The target was the RBD domain of mouse Regulator of G-protein signaling 14: TFQLELVGLERVVRISAKPTKRLQEALQPILAKHGLSLDQVVLHRPGEKQPMDLENPVSSVASQTLVLDTP

The starting antibody Fv, numbered sequentially along each chain, was: VH: QVQLQQSGPRLVRPSQTLSLTCAISGDSFSDDITYWSWIRQSPSRGLEWLGRTSTFPSLTNDYAVSVKSRITVNPDTSRNQFTLQLNSVTPEDTALYYCARASSDIERAGFPYFDYWGQGTLVTVSS VL: QSALTQPASVSGSPGQSITISCTGTSSDIGRYYNINWYQQHPDKAPKVLLYEVSERPSGVSSRFSGSKSGNTASLTISGLQAEDQADYHCSSETDDDVVVFGGGTKLTVL

All structures and binding outcomes here were computed, and none was tested by experiment.

Asparagine in place of heavy Asp31, with phenylalanine in place of light Tyr33, was a predicted wash. Neither this variant nor the starting design could be placed reliably on the target, and the start remained the running best.

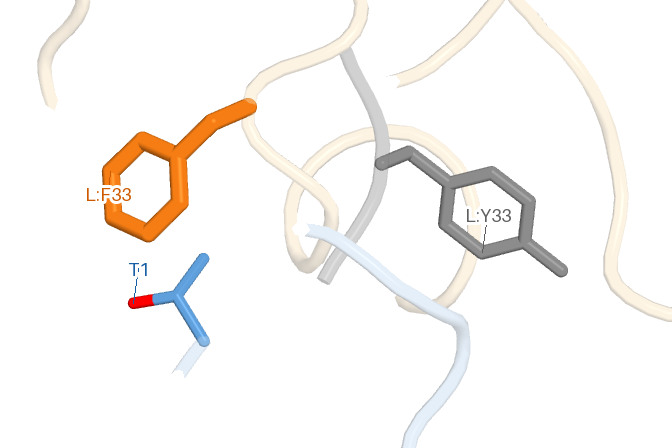
Phenylalanine (orange) in place of light Tyr33 (gray), with target Thr1 (blue) and the old binder laid onto the new pose. Throughout, dashed lines are the polar contacts of just the one model drawn; the text goes by what most predictions agree on, which may be fewer bonds.

With proline in place of heavy Ala109 and tyrosine in place of light Arg31, predicted binding became neither much tighter nor much weaker. There was still no dependable pose to interpret.

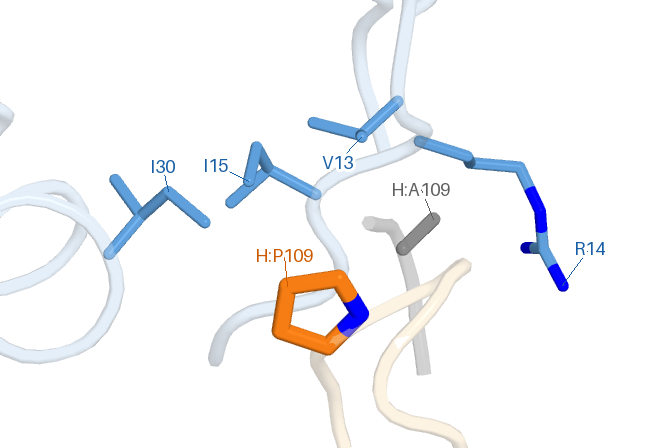
Proline in place of heavy Ala109, old binder overlaid, with target Val13, Arg14, Ile15 and Ile30.

For the binder carrying leucine in place of heavy Arg108 and tyrosine in place of light Glu93, modelled association was as poor as the running best's. Its placement remained uncertain.

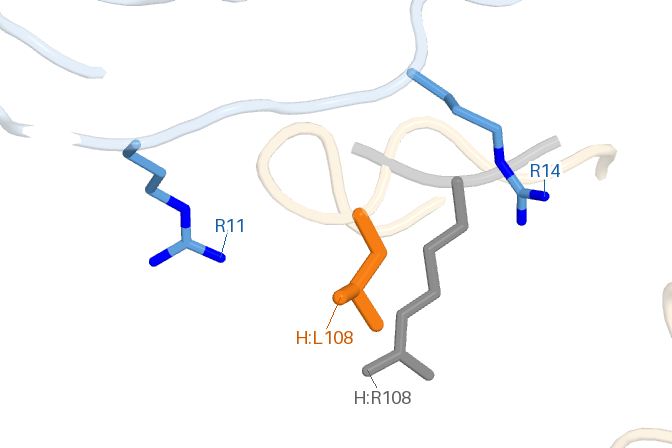
Leucine in place of heavy Arg108, with target Arg11 and Arg14.

A variant with tyrosine in place of heavy Arg108, glycine in place of heavy Phe111 and valine in place of light Ile29 paralleled the running best in predicted binding. It too found no convincing position on the target.

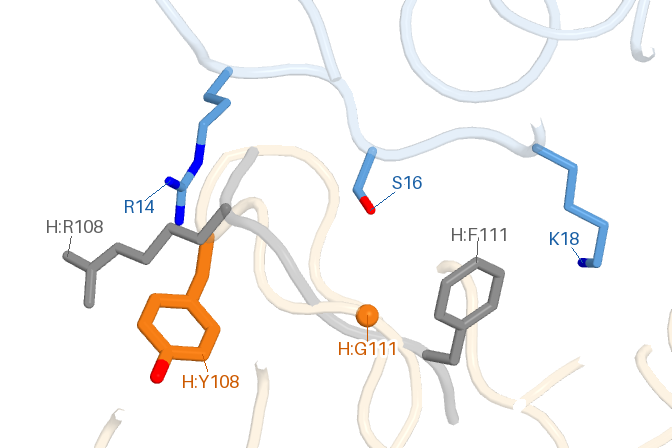
Glycine in place of heavy Phe111 and tyrosine in place of heavy Arg108, with target Arg14, Ser16 and Lys18.

With asparagine in place of heavy Asp31, alanine in place of heavy Phe111 and tyrosine in place of heavy Pro112, predicted binding was greatly improved, and this became the running best. A credible pose emerged, in which heavy Asn31 grazed target Ala32 while heavy Ala111 and Tyr112, in CDR-H3, grazed target Ser16 and Pro29 respectively. Such faint contacts hardly explained the gain. Removing a bulky ring and a rigid proline may have let the loop settle against the target, though no mutation was isolated.

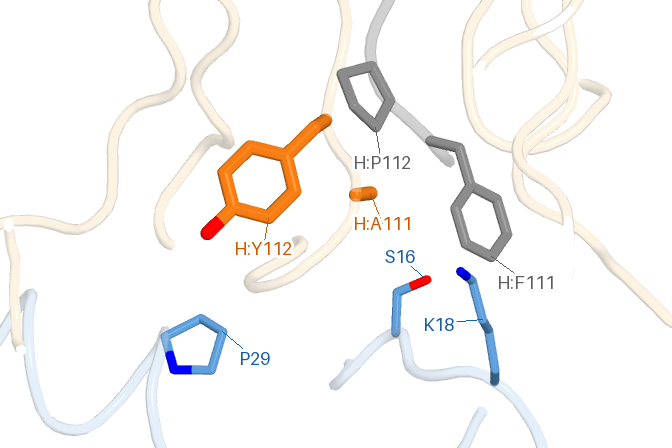
Alanine in place of heavy Phe111 and tyrosine in place of heavy Pro112, with target Ser16, Lys18 and Pro29.

Once histidine was introduced in place of heavy Ser104, and leucine in place of both heavy Ala111 and light Asn34, predicted binding became far weaker. Heavy Ser104 had made a backbone hydrogen bond with target Lys33, and light Asn34 had brushed target Lys18. Now no reliable pose remained, perhaps because the larger CDR-H3 side chains did not fit.

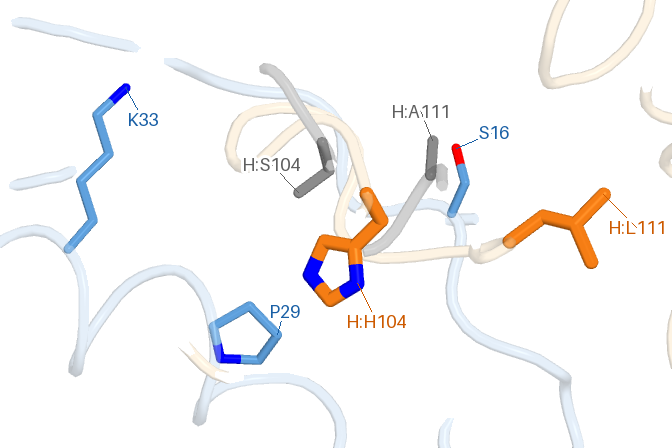
Histidine in place of heavy Ser104 and leucine in place of heavy Ala111, with target Ser16, Pro29 and Lys33.

For the binder carrying valine in place of light Ile29 and phenylalanine in place of light Tyr33, modelled association was favored over the running best, and both CDR-L1 mutations were kept. Light position 29 made no lasting contact either way. Light Phe33 packed against target Lys18 and Pro19, which its tyrosine predecessor had not, while light Tyr32 gave up those contacts. A less polar ring plausibly suited the proline and the lysine's hydrocarbon stem.

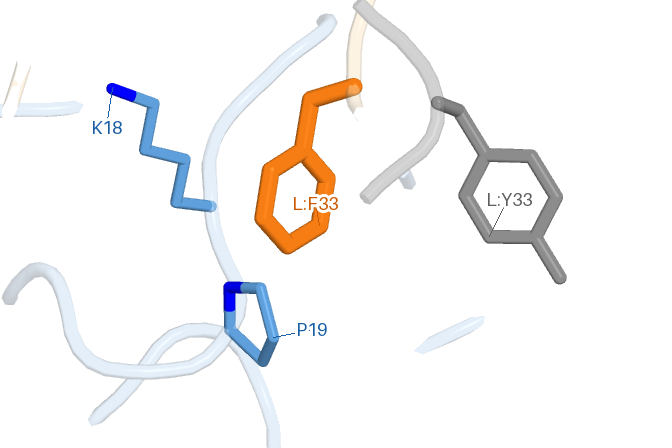
Phenylalanine in place of light Tyr33, with target Lys18 and Pro19.

The variant with leucine in place of heavy Arg108 and asparagine in place of light Arg31 slightly outperformed the running best in predicted binding and replaced it. Heavy Arg108 had pressed its positive charge close to target Arg14. Leucine lay against target Arg14 and Ser16 without that repulsion, and light Glu55 gained a salt bridge to the same arginine, either of which may have helped. Light Asn31 skimmed target Pro19, and light Tyr32 returned to target Lys18 and Pro19 as light Phe33 left the lysine.

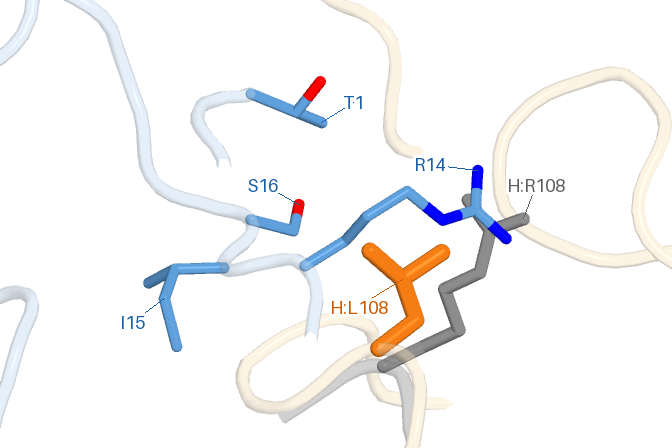
Leucine in place of heavy Arg108, with target Arg14, Ile15 and Ser16.

With serine in place of heavy Gly110 and tyrosine in place of heavy Ala111, predicted binding was severely impaired. Both small residues had just reached target Ser16, and the glycine also target Pro29. The pose became uncertain, suggesting little spare room here or a need for glycine's flexibility.

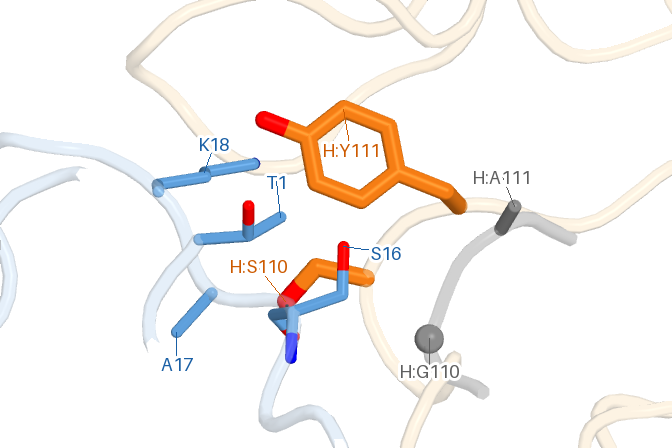
Serine in place of heavy Gly110 and tyrosine in place of heavy Ala111, old binder overlaid, with target Ser16, Ala17 and Lys18.

Lysine in place of heavy Ser104, with arginine in place of heavy Leu108, was a large predicted impairment. No trustworthy pose survived. The replaced residues had contacted target Lys33 and Arg14 respectively, so the new positive charges may have been repelled.

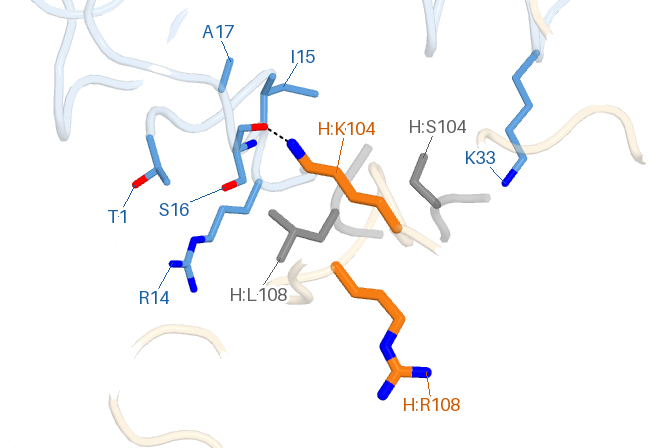
Lysine in place of heavy Ser104 and arginine in place of heavy Leu108, with target Arg14, Ser16 and Lys33.

Given serine in place of heavy Asp32, threonine in place of heavy Ser104 and tyrosine in place of light Phe33, the design was predicted to bind more weakly. Heavy Asp32, in CDR-H1, had formed a salt bridge with target Lys33, whereas serine merely grazed target Ala32. Threonine kept the backbone hydrogen bond, and light position 33 now had no lasting contact with either ring. The lost charge pair was a plausible cause, although packing also shifted, with heavy Ile33 moving from target Gln28 and Pro29 to Lys33.

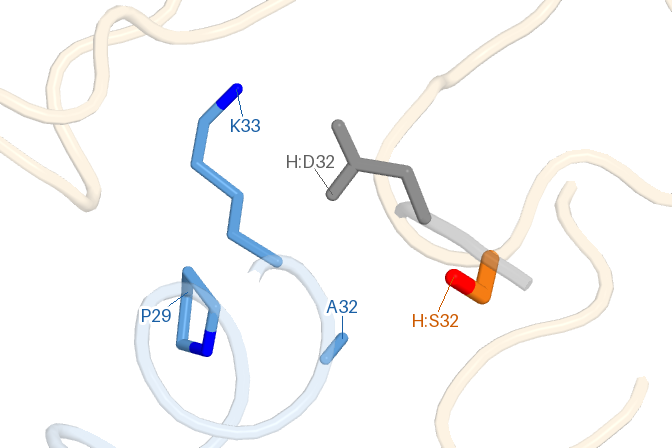
Serine in place of heavy Asp32, with target Pro29, Ala32 and Lys33.

For the binder carrying tryptophan in place of heavy Glu107 and arginine in place of light Thr94, modelled association was on par with the running best, which stayed. Both positions kept their backbone hydrogen bonds, to target Arg14 and Lys18 respectively, which may explain their tolerance of very different side chains. Tryptophan added packing against target Val13 and Arg11, but light Asp97 lost its salt bridge to target Lys21.

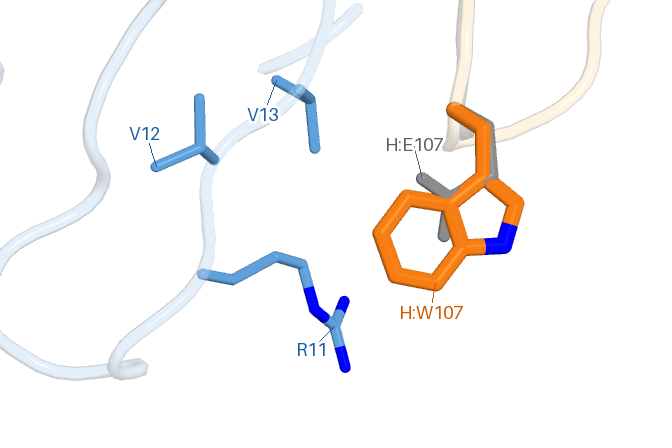
Tryptophan in place of heavy Glu107, with target Arg11, Val12 and Val13.

The variant with arginine in place of heavy Leu108 and aspartate in place of light Asn31 roughly paralleled the running best in predicted binding and was not kept. Like charges met again at target Arg14, and light Glu55 lost its salt bridge. Light Asp31 made no stable contact, while light Phe33 settled along target Ser16, Ala17 and Lys18 as light Tyr32 withdrew. Any penalty for this arginine therefore seemed small or readily offset.

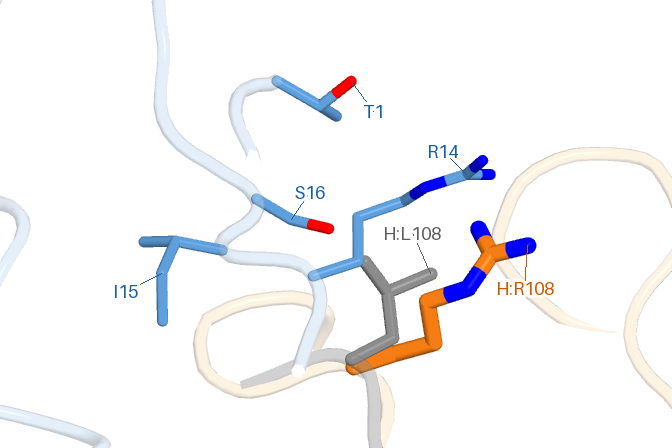
Arginine in place of heavy Leu108, with target Arg14, Ile15 and Ser16.

With tyrosine in place of heavy Ser104, serine in place of light Glu52 and aspartate in place of light Thr94, predicted binding was greatly impaired. Tyrosine traded the bond with target Lys33 for packing and a hydrogen bond at target Pro29, and heavy Asp32 lost its salt bridge. In CDR-L2, the shorter serine dropped light Glu52's hydrogen bond to target Ser16, while light Asp94 kept its backbone bond. The lost polar contacts probably outweighed the new ones.

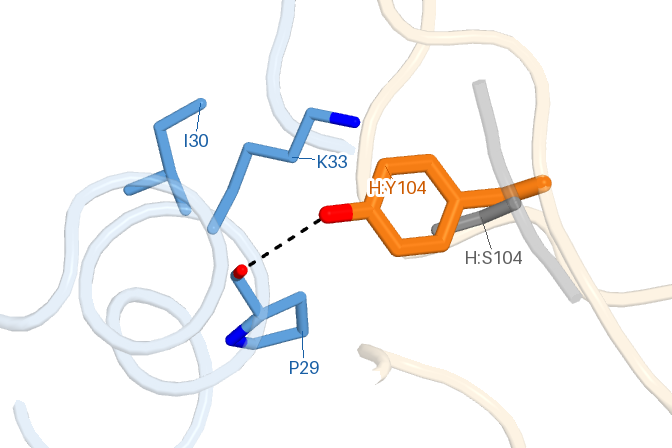
Tyrosine in place of heavy Ser104, with target Pro29, Ile30 and Lys33.

Tryptophan in place of heavy Ala111, methionine in place of light Asn31 and arginine in place of light Asp97 brought a large predicted impairment. The binder could no longer be placed with confidence. Light Asp97, in CDR-L3, had paired with target Lys18 and Lys21, so charge reversal was one likely cause and crowding by tryptophan another.

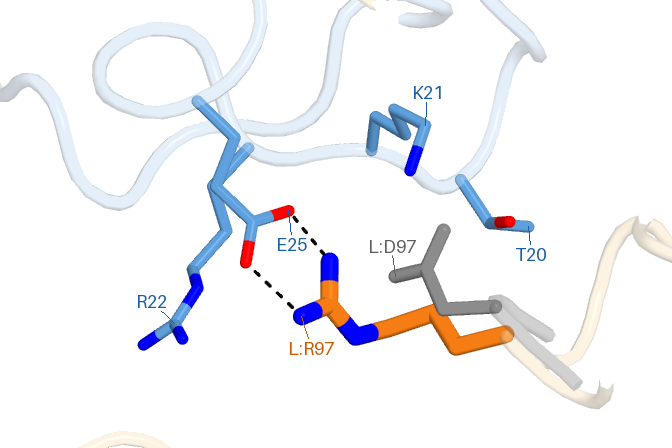
Arginine in place of light Asp97, old binder overlaid, with target Thr20, Lys21, Arg22 and Glu25.

Once asparagine was introduced in place of heavy Ala111 and aspartate in place of light Asn31, predicted binding became weaker. Both kept their glancing contacts, but heavy Leu108 left target Ser16, which light Tyr32 now engaged, and heavy Ala109 left target Pro29. Even a modest enlargement may have nudged CDR-H3 out of position.

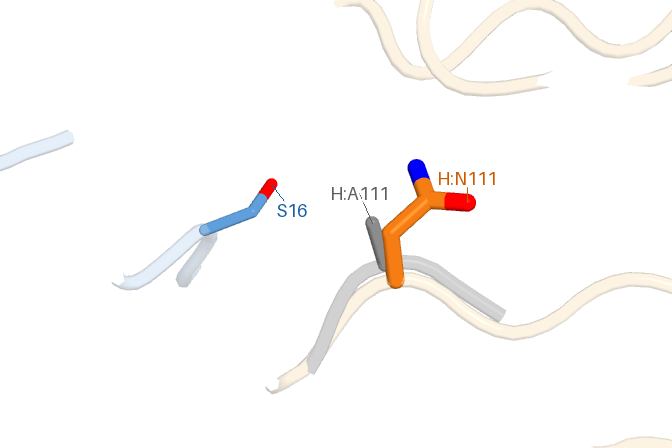
Asparagine in place of heavy Ala111, with target Ser16.

For the binder carrying arginine in place of heavy Leu108, isoleucine in place of heavy Ala109 and serine in place of light Asp96, modelled association was strongly disfavored relative to the running best. Isoleucine kept alanine's backbone bonds to target Arg14 and Ser16 and its packing against target Pro29 and Ile30, and also reached target Ile15. However, heavy Ser104's hydrogen bond and light Glu55's salt bridge disappeared. Because the arginine had been tolerated before and light position 96 made no stable contact, wedging by isoleucine seemed the likeliest explanation.

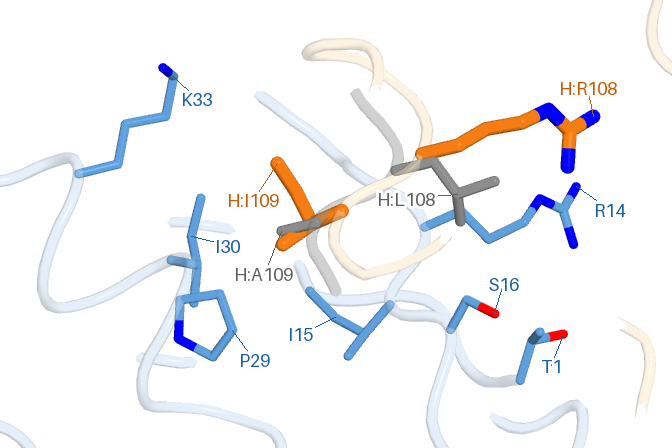
Isoleucine in place of heavy Ala109 and arginine in place of heavy Leu108, with target Arg14, Ile15, Ser16, Pro29 and Ile30.

The variant with aspartate in place of heavy Asn31 and phenylalanine in place of heavy Ala111 underperformed the running best by a wide margin in predicted binding. Restoring these starting residues, at positions that had only brushed target Ala32 and Ser16, left no dependable pose. This fitted crowding at heavy position 111 and suggested that heavy Tyr112 was not sufficient to hold the pose.

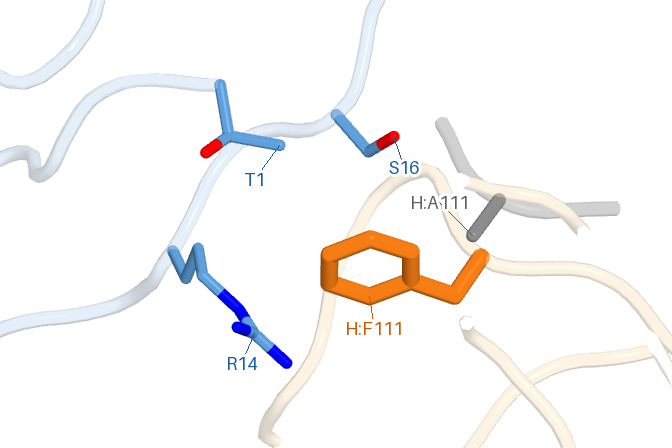
Phenylalanine in place of heavy Ala111, with target Thr1, Arg14 and Ser16.

With tyrosine in place of heavy Asp32 and glutamine in place of heavy Ala111, predicted binding was severely impaired. The pose was again unreliable, perhaps because target Lys33 lost its acidic partner while a longer side chain crowded target Ser16.

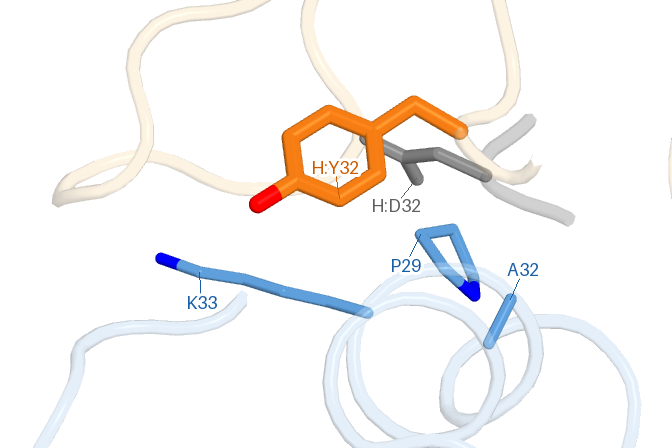
Tyrosine in place of heavy Asp32, with target Pro29, Ala32 and Lys33.

The overall best design carried heavy Asn31, Leu108, Ala111 and Tyr112 with light Val29, Asn31 and Phe33. It was predicted to bind far better than the start, with moderate confidence in the interface: VH: QVQLQQSGPRLVRPSQTLSLTCAISGDSFSNDITYWSWIRQSPSRGLEWLGRTSTFPSLTNDYAVSVKSRITVNPDTSRNQFTLQLNSVTPEDTALYYCARASSDIELAGAYYFDYWGQGTLVTVSS VL: QSALTQPASVSGSPGQSITISCTGTSSDVGNYFNINWYQQHPDKAPKVLLYEVSERPSGVSSRFSGSKSGNTASLTISGLQAEDQADYHCSSETDDDVVVFGGGTKLTVL

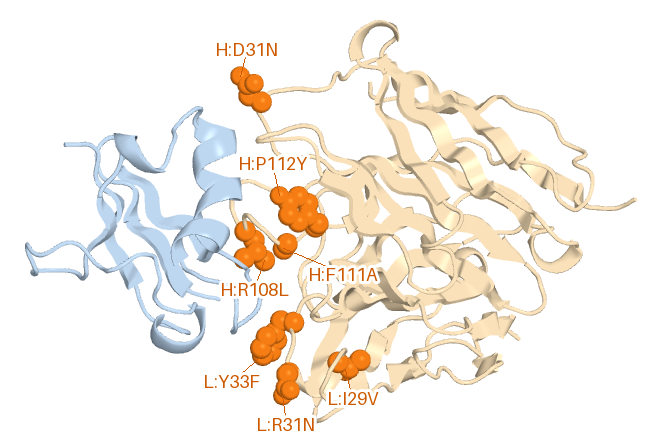
The final complex, with the target pale blue, the binder pale orange and side chains that differ from the start as orange spheres.

The predictions favored a CDR-H3 that paired with the target backbone at Arg14 and Ser16 through heavy positions 107 and 109. They leaned toward small residues around that pairing, namely heavy Ser104, Ala109, Gly110 and Ala111, although glycine at heavy 111 had not rescued the start. Leucine at heavy 108 was at most a mild preference, and heavy 107 and light 94 tolerated larger side chains. Nonpolar heavy Ile33, Phe56 and Ile106 covered the target helix from Gln28 to His34, while an aromatic ring from CDR-L1 lay against target Lys18 and Pro19.

They also favored acidic partners for the target's basic residues: heavy Asp32 for Lys33, light Glu55 for Arg14, light Glu93 for Lys18, and light Asp97 for Lys18 and Lys21, alongside light Glu52's hydrogen bond to target Ser16. Since mutations always came in groups, each single-position preference remained an inference. The changes to avoid appeared to be added bulk at heavy 104 or 109 through 111, and loss of the acids at heavy 32, light 52 and light 97.